Researcher: What is the target?

Modeller: It is a bacterial dehydratase of the MaoC family, possibly a single domain of the full protein. The site is mostly a face of β-strands, with loop residues at its edges.

Researcher: The target sequence is: MPLNIGDTASRSKTITHEDVLAFAQASGDTNPVHLDDAYAASTRFGRRIAHGMLTGSLISAILGNDLPGPGTVYLGQEFKFKAPVFIGDTVTATVAVVNYRPDKRIATLRTTCTNQDGVLVLEGEAVVMTP

The starting design, a 93-residue minibinder, is: SAEERRRALEGARDLLRALKEKAPDAEIERAYNRFNARFRKIARSMPRETVVKQADLVNFYIGAKEKGKPLNGGRFAENMIELAEQLVRDLAQ

Computed backbone of the complex, before any changes:
Amino acid sequence: MPLNIGDTASRSKTITHEDVLAFAQASGDTNPVHLDDAYAASTRFGRRIAHGMLTGSLISAILGNDLPGPGTVYLGQEFKFKAPVFIGDTVTATVAVVNYRPDKRIATLRTTCTNQDGVLVLEGEAVVMTP
Amino acid sequence: SAEERRRALEGARDLLRALKEKAPDAEIERAYNRFNARFRKIARSMPRETVVKQADLVNFYIGAKEKGKPLNGGRFAENMIELAEQLVRDLAQ
Repeated sequence: MPLNIGDTASRSKTITHEDVLAFAQASGDTNPVHLDDAYAASTRFGRRIAHGMLTGSLISAILGNDLPGPGTVYLGQEFKFKAPVFIGDTVTATVAVVNYRPDKRIATLRTTCTNQDGVLVLEGEAVVMTP
Repeated sequence: SAEERRRALEGARDLLRALKEKAPDAEIERAYNRFNARFRKIARSMPRETVVKQADLVNFYIGAKEKGKPLNGGRFAENMIELAEQLVRDLAQ
């Protein structure tokens, strides 16, 4: 599959309680800020928030399924978590190719997530080996 | 090429103008699509930081469209204006 600098792919997902519970079960991250309403109400967030890594997992879905797609090997990722994601928020994740070494099959992608209100919630960069 | 870069700059200026003038969403969408297509032709010759700005523009545009938010007002429009201004400056150099 040809890969060009400037190629993009996006996914949107509404984050549900069930998503957060499944992520907690799979990852072992049972921090009560994600799971316990009373606990979360006492935090600066005021209500339960999604795991930052659950939000980041949308990036993995795009890389593995869409761009570069099947056969991609995830080599590295930097994330900066810019704002909380609450249960019920819809997150739009986008990846864009910003560098590509076809002789090495190494691509670098800008990775960003925004919520339904246009707030940047996650930014960073992925390095992958392409198929 | 220099011709392709000039066309991309024209596209960025058209998009910025439509956003700032609060044109109907359909006009902004057409300007976005034209600019995006032109930028894609020159992306490999642009500095990484300029490609990042275009990527961020794509994310805000897609986010607005996915949620039915106006392109000609609100936070999505403000973010797109800021990025389009930066892209015009980069392409004009």

How do they meet?

Modeller: The structures and binding changes here all come from computer prediction, and none from laboratory measurement. The binder's helix 3 lies across the target's threonine-rich strands. Helix 2 reaches the target's Ile5, and helix 4 covers its loop from Gln116 to Val119. Each mutant is compared with the parent sequence, the best design up to that point.

Researcher: What does E66Q do to the binder?

Modeller: It scores level with the parent sequence, which stays. Glu66 in helix 3 only grazes the target's Ser12 and Thr92, while the similarly sized Gln66 rests against Ser12. The negative charge seems to matter little beside these neutral residues.

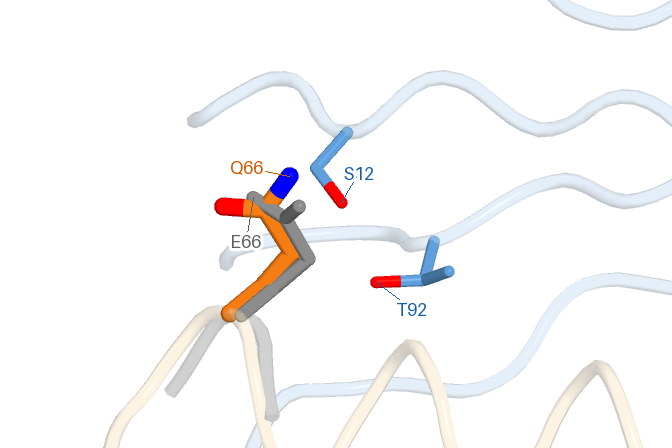
E66Q beside the target's Ser12 and Thr92, with the old side chain gray, the new one orange and target residues blue. Only one of the repeated predictions is pictured each time, with dashes for its possible hydrogen bonds; the text goes by what most predictions agree on, which may be fewer bonds.

Researcher: And K69E?

Modeller: This mutant scores far below the parent sequence and is dropped. Lys69, in a binder loop, forms a salt bridge with the target's Asp117. With glutamate there, no reliable complex is predicted, plausibly because attraction turns into repulsion between two acids.

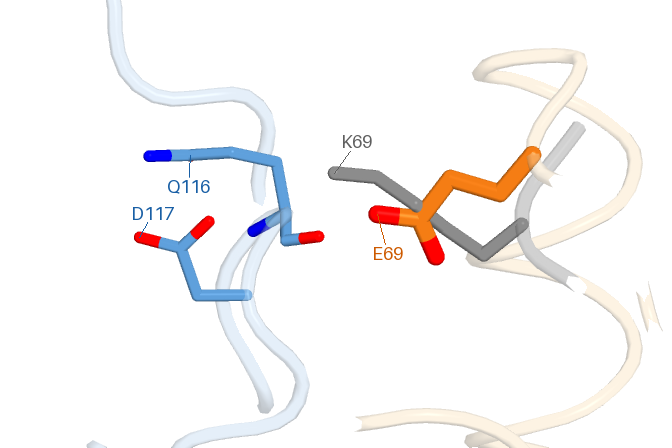
K69E with the target's Gln116 and Asp117.

Researcher: How does V58L/E66D fare?

Modeller: It scores below the parent sequence, so neither edit is kept. In helix 3, Leu58 lies against the target's Thr8 as valine does, and the shorter Asp66 gains a hydrogen bond to the target's Ser12. These contacts don't explain the decline, and either edit could be responsible.

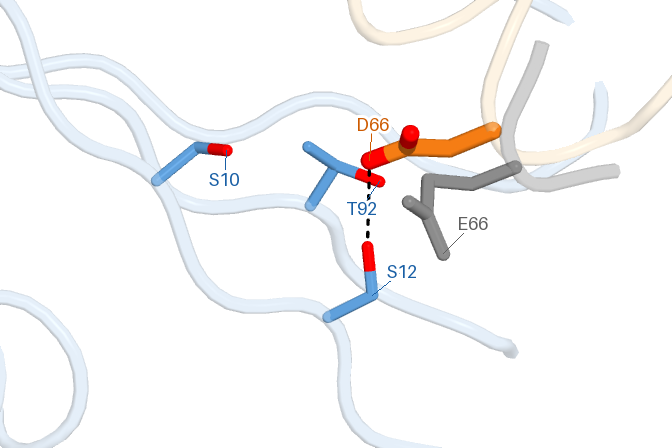
E66D with the target's Ser10, Ser12 and Thr92.

Researcher: What about A43L/N59E?

Modeller: The pair scores far below the parent sequence and is discarded. The binder's Ala43 in helix 2 touches the target's Ile5. Asn59 in helix 3 hydrogen-bonds to the target's Thr92 backbone and to its Thr94 and Thr114. The mutant has no dependable placement. Glutamate is longer and cannot donate hydrogen bonds as an amide does, while leucine may crowd Ile5, but the two effects can't be separated.

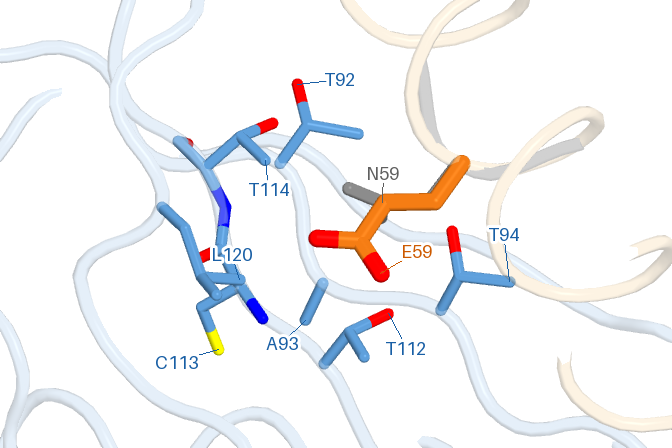
N59E laid onto the earlier design's pose, near the target's Thr92, Thr94 and Thr114.

Researcher: What happens with F76K?

Modeller: It scores about even, and the parent sequence is unchanged. Phe76 in helix 4 covers the target's Gln116, Asp117 and Gly118, and lysine keeps the last two contacts. Elsewhere the binder's Asn59 gains packing against the target's Thr114, and its Ile62 against Ser10, while its Ala55 loses touch with Arg110. An aromatic ring appears dispensable here, perhaps because lysine's long carbon chain can cover much of the same loop.

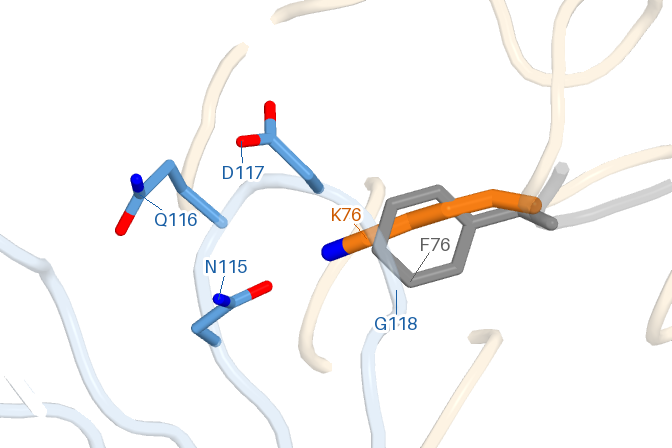
F76K with the target's loop from Asn115 to Gly118.

Researcher: And V52L/D56Y?

Modeller: That scores far below the parent sequence and is set aside. Both helix 3 residues meet the target's Arg110, Val52 through packing and Asp56 through a salt bridge. The mutant's position on the target is uncertain. Tyrosine removes the complementary charge and both edits add bulk, so either could disturb the fit around the arginine.

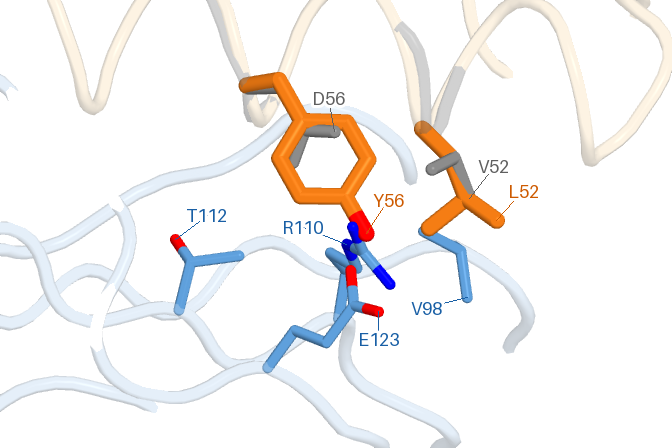
V52L/D56Y laid onto the earlier design's pose, with the target's Val98, Arg110, Thr112 and Glu123.

Researcher: Where does R75Y come out?

Modeller: It scores far below the parent sequence, so arginine stays. Arg75 in helix 4 lies along the target's Gly118 and Val119, and with tyrosine no convincing complex emerges. A rigid ring may follow this loop less well than a flexible chain. Losing a positive charge near the target's Asp117 might also matter, although Arg75 makes no salt bridge to it.

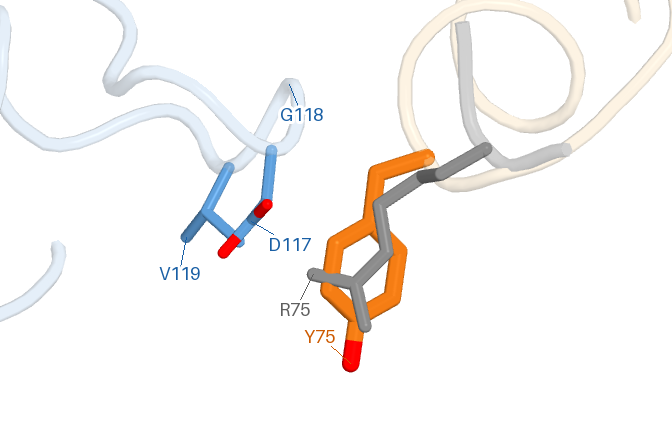
R75Y with the target's Asp117, Gly118 and Val119.

Researcher: What does D56Q/N59G give?

Modeller: A mutant that scores far below the parent sequence and is not retained. Its binding mode is unresolved. Glutamine lacks the charge that pairs the binder's Asp56 with the target's Arg110. Glycine removes the side chain through which Asn59 bonds to the target's threonines, and it also tends to destabilize helices. Both positions look important, though neither is changed alone.

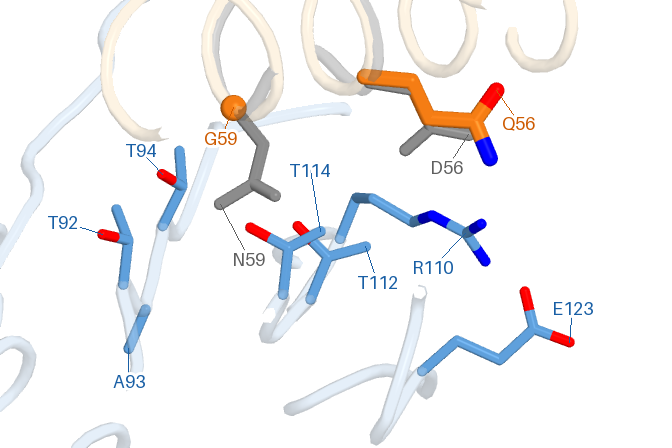
D56Q/N59G laid onto the earlier design's pose, near the target's Thr92, Thr94, Arg110 and Thr114.

Researcher: How about R44L/G63S?

Modeller: This scores below the parent sequence, which is kept. Arg44 in helix 2 skims the target's Asn4 and Ile5, and leucine skims only Ile5. Gly63 in helix 3 hardly reaches the target's Thr92, whereas serine presses against it and hydrogen-bonds to Thr114. Added contacts therefore don't guarantee better predicted binding. Serine might crowd the helix against the strands, but leucine could equally be the cause.

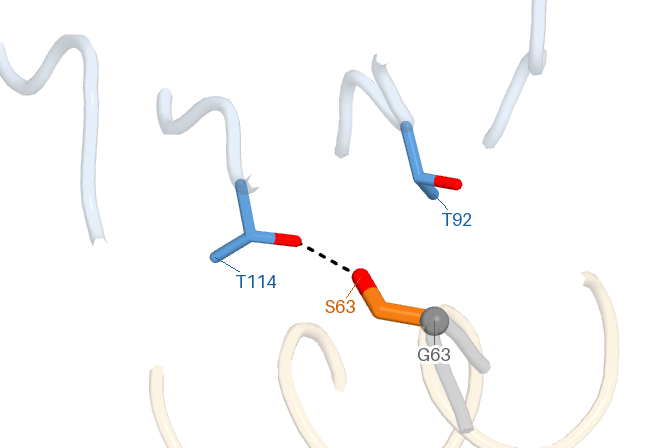
G63S with the target's Thr92 and Thr114.

Researcher: And A43M/V51L?

Modeller: Together they score far below the parent sequence, and both are dropped. The binder's Ala43 and Val51 share the target's Ile5, with Val51 also touching its Val98. The mutant cannot be placed with confidence. Both replacements are hydrophobic but larger, which suggests that this patch has little spare room.

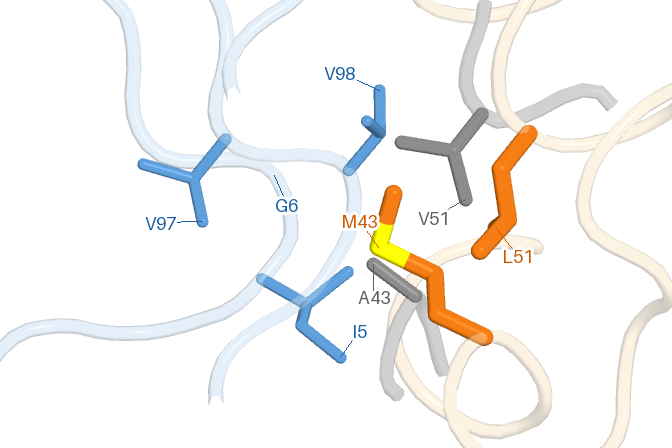
A43M/V51L with the target's Ile5, Gly6, Val97 and Val98.

Researcher: What is the result for A55R/I62L?

Modeller: It scores far below the parent sequence and goes no further. In helix 3, Ala55 sits against the target's Arg110 and Ile62 against its Thr92. No trustworthy arrangement is predicted for the mutant. Arginine would put a large positive side chain beside another, which seems the likelier problem, though leucine's different branching may contribute.

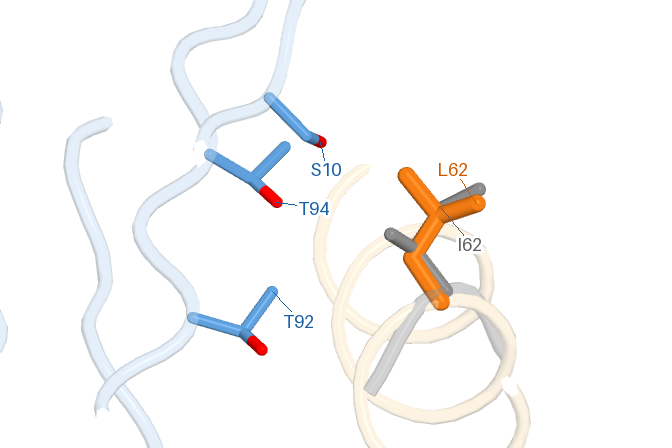
I62L laid onto the earlier design's pose, with the target's Ser10, Thr92 and Thr94.

Researcher: What does R44S do?

Modeller: It scores above the parent sequence and takes its place. The binder's long Arg44 only brushes the target's Asn4 and Ile5, while serine settles against Ile5. A small side chain may let helix 2 fit more comfortably there. That would be consistent with the bulkier leucine bringing no gain, although that mutant also carries G63S.

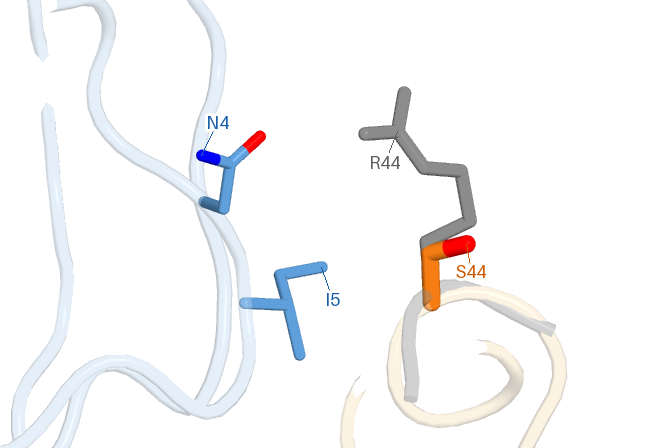
R44S with the target's Asn4 and Ile5.

Researcher: And R40K?

Modeller: It scores much the same as the parent sequence, so Arg40 remains. This helix 2 arginine forms a salt bridge with the target's Asp7, whereas lysine just grazes Gly6. The bridge seems to add little to predicted binding, at least while a positive charge stays nearby.

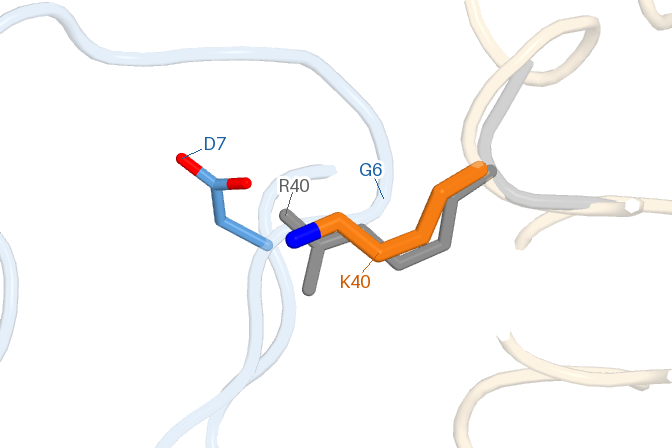
R40K with the target's Gly6 and Asp7.

Researcher: How does R48W/V51N compare?

Modeller: It scores far below the parent sequence and is rejected. In helix 3, Arg48 lies on the target's Val98 and forms a salt bridge with its Glu125, while Val51 touches its Ile5 and Val98. The mutant's docking is unclear. Tryptophan gives up the charge pair and asparagine brings a polar group to a hydrophobic patch, and either could account for the drop.

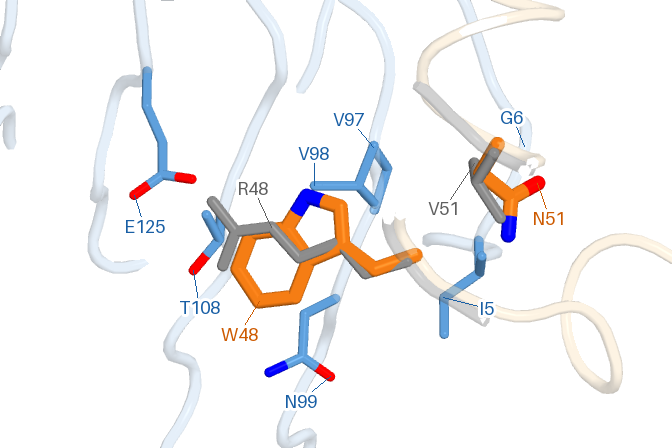
R48W/V51N near the target's Ile5, Val98, Thr108 and Glu125.

Researcher: What about K67N?

Modeller: This one scores above the parent sequence and is carried forward with Ser44. In helix 3, Lys67 and Asn67 both rest against the target's Thr90 and Gln116, so the contacts leave the gain unexplained. A short neutral amide may simply suit these uncharged polar neighbours better than a long, charged chain.

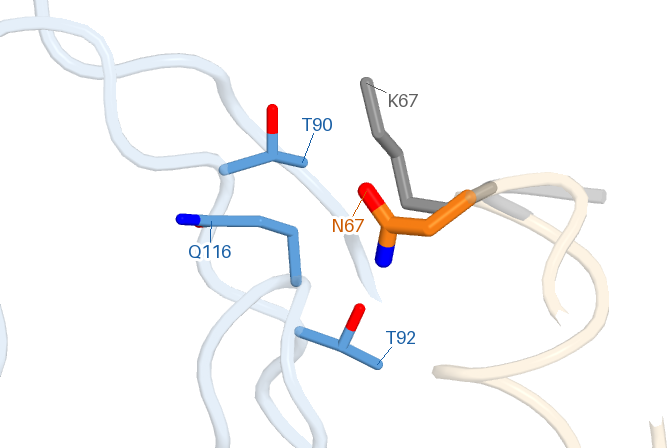
K67N with the target's Thr90, Thr92 and Gln116.

Researcher: And S44R?

Modeller: The reversal scores below the parent sequence, so serine stays. The binder's Ser44 is now only in faint contact with the target's Ile5, and arginine again brushes Asn4 and Ile5. The preference for serine thus holds in both directions, and may owe more to shedding bulk or charge than to any particular contact.

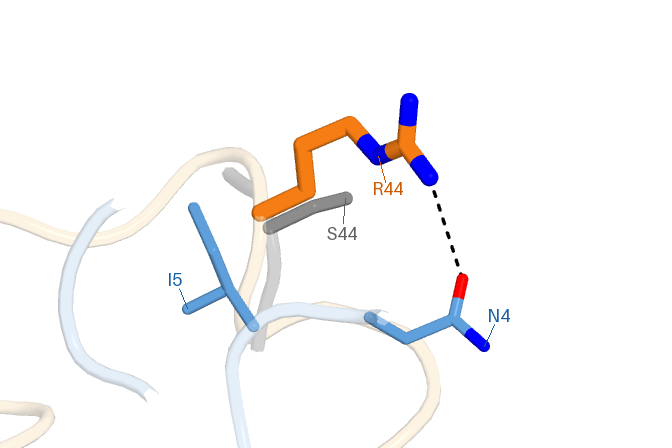
S44R with the target's Asn4 and Ile5.

Researcher: What does F60Y/I62V do?

Modeller: It scores above the parent sequence, and both edits are adopted. In helix 3, Tyr60 lies on the target's Thr114 as phenylalanine does. Val62 keeps isoleucine's contact with the target's Thr92 and adds Ser10, and the binder's Ser44 closes on Ile5 again. Valine keeps the β-branched shape with less bulk, and tyrosine's hydroxyl may suit the polar surroundings, but neither edit can be credited alone.

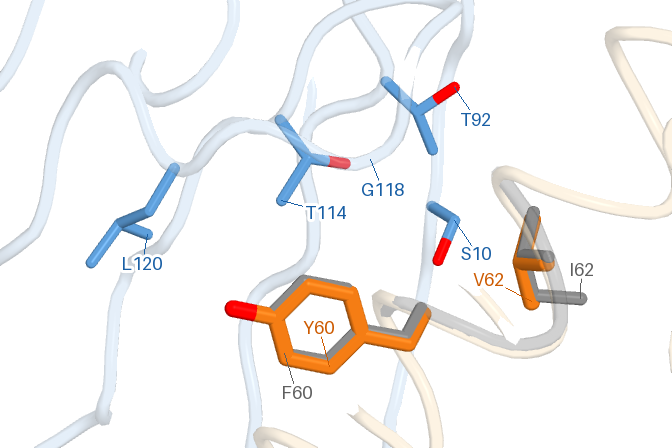
F60Y/I62V with the target's Ser10, Thr92, Thr114, Gly118 and Leu120.

Researcher: Which design is best overall?

Modeller: The one carrying R44S/F60Y/I62V/K67N. It scores far above the starting design, and its interface is predicted with confidence. Its sequence is: SAEERRRALEGARDLLRALKEKAPDAEIERAYNRFNARFRKIASSMPRETVVKQADLVNYYVGAKENGKPLNGGRFAENMIELAEQLVRDLAQ

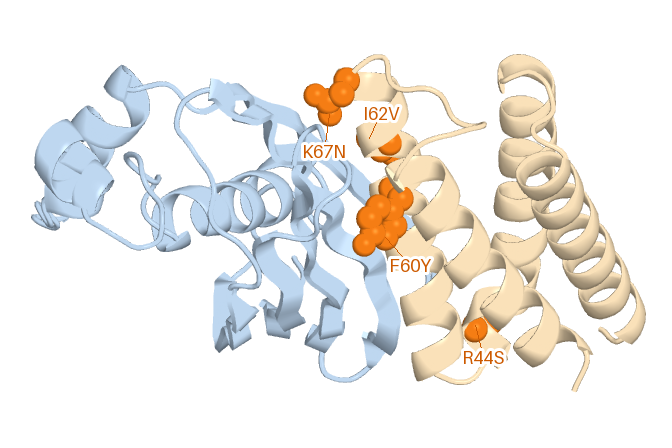
The final complex, with the target pale blue, the binder pale orange and side chains that differ from the start as orange spheres.

Researcher: So what does this target want from a binder?

Modeller: The predictions favor a helix lying close against the strands, with the binder's Asn59 hydrogen-bonding to the target's Thr92 backbone, Thr94 and Thr114. They favor complementary charges, with the binder's Arg48, Asp56 and Lys69 facing the target's Glu125, Arg110 and Asp117. On the target's loop, the binder's Arg75 lies along Gly118 and Val119, and its Asn79 bonds to the Gly118 backbone.

Compact nonpolar residues appear to suit binder positions 43 and 51 by the target's Ile5, and 52 and 55 by its Arg110. The preferred design also has small polar residues at 44 and 67, and tyrosine at 60 together with valine at 62. There is some latitude at 40, 66 and 76.

The predictions disfavor an acid at binder position 69 and tyrosine at 75. They also argue against enlarging the compact residues or replacing Arg48, Asp56 or Asn59, though that evidence comes from paired edits and is less certain for any single position.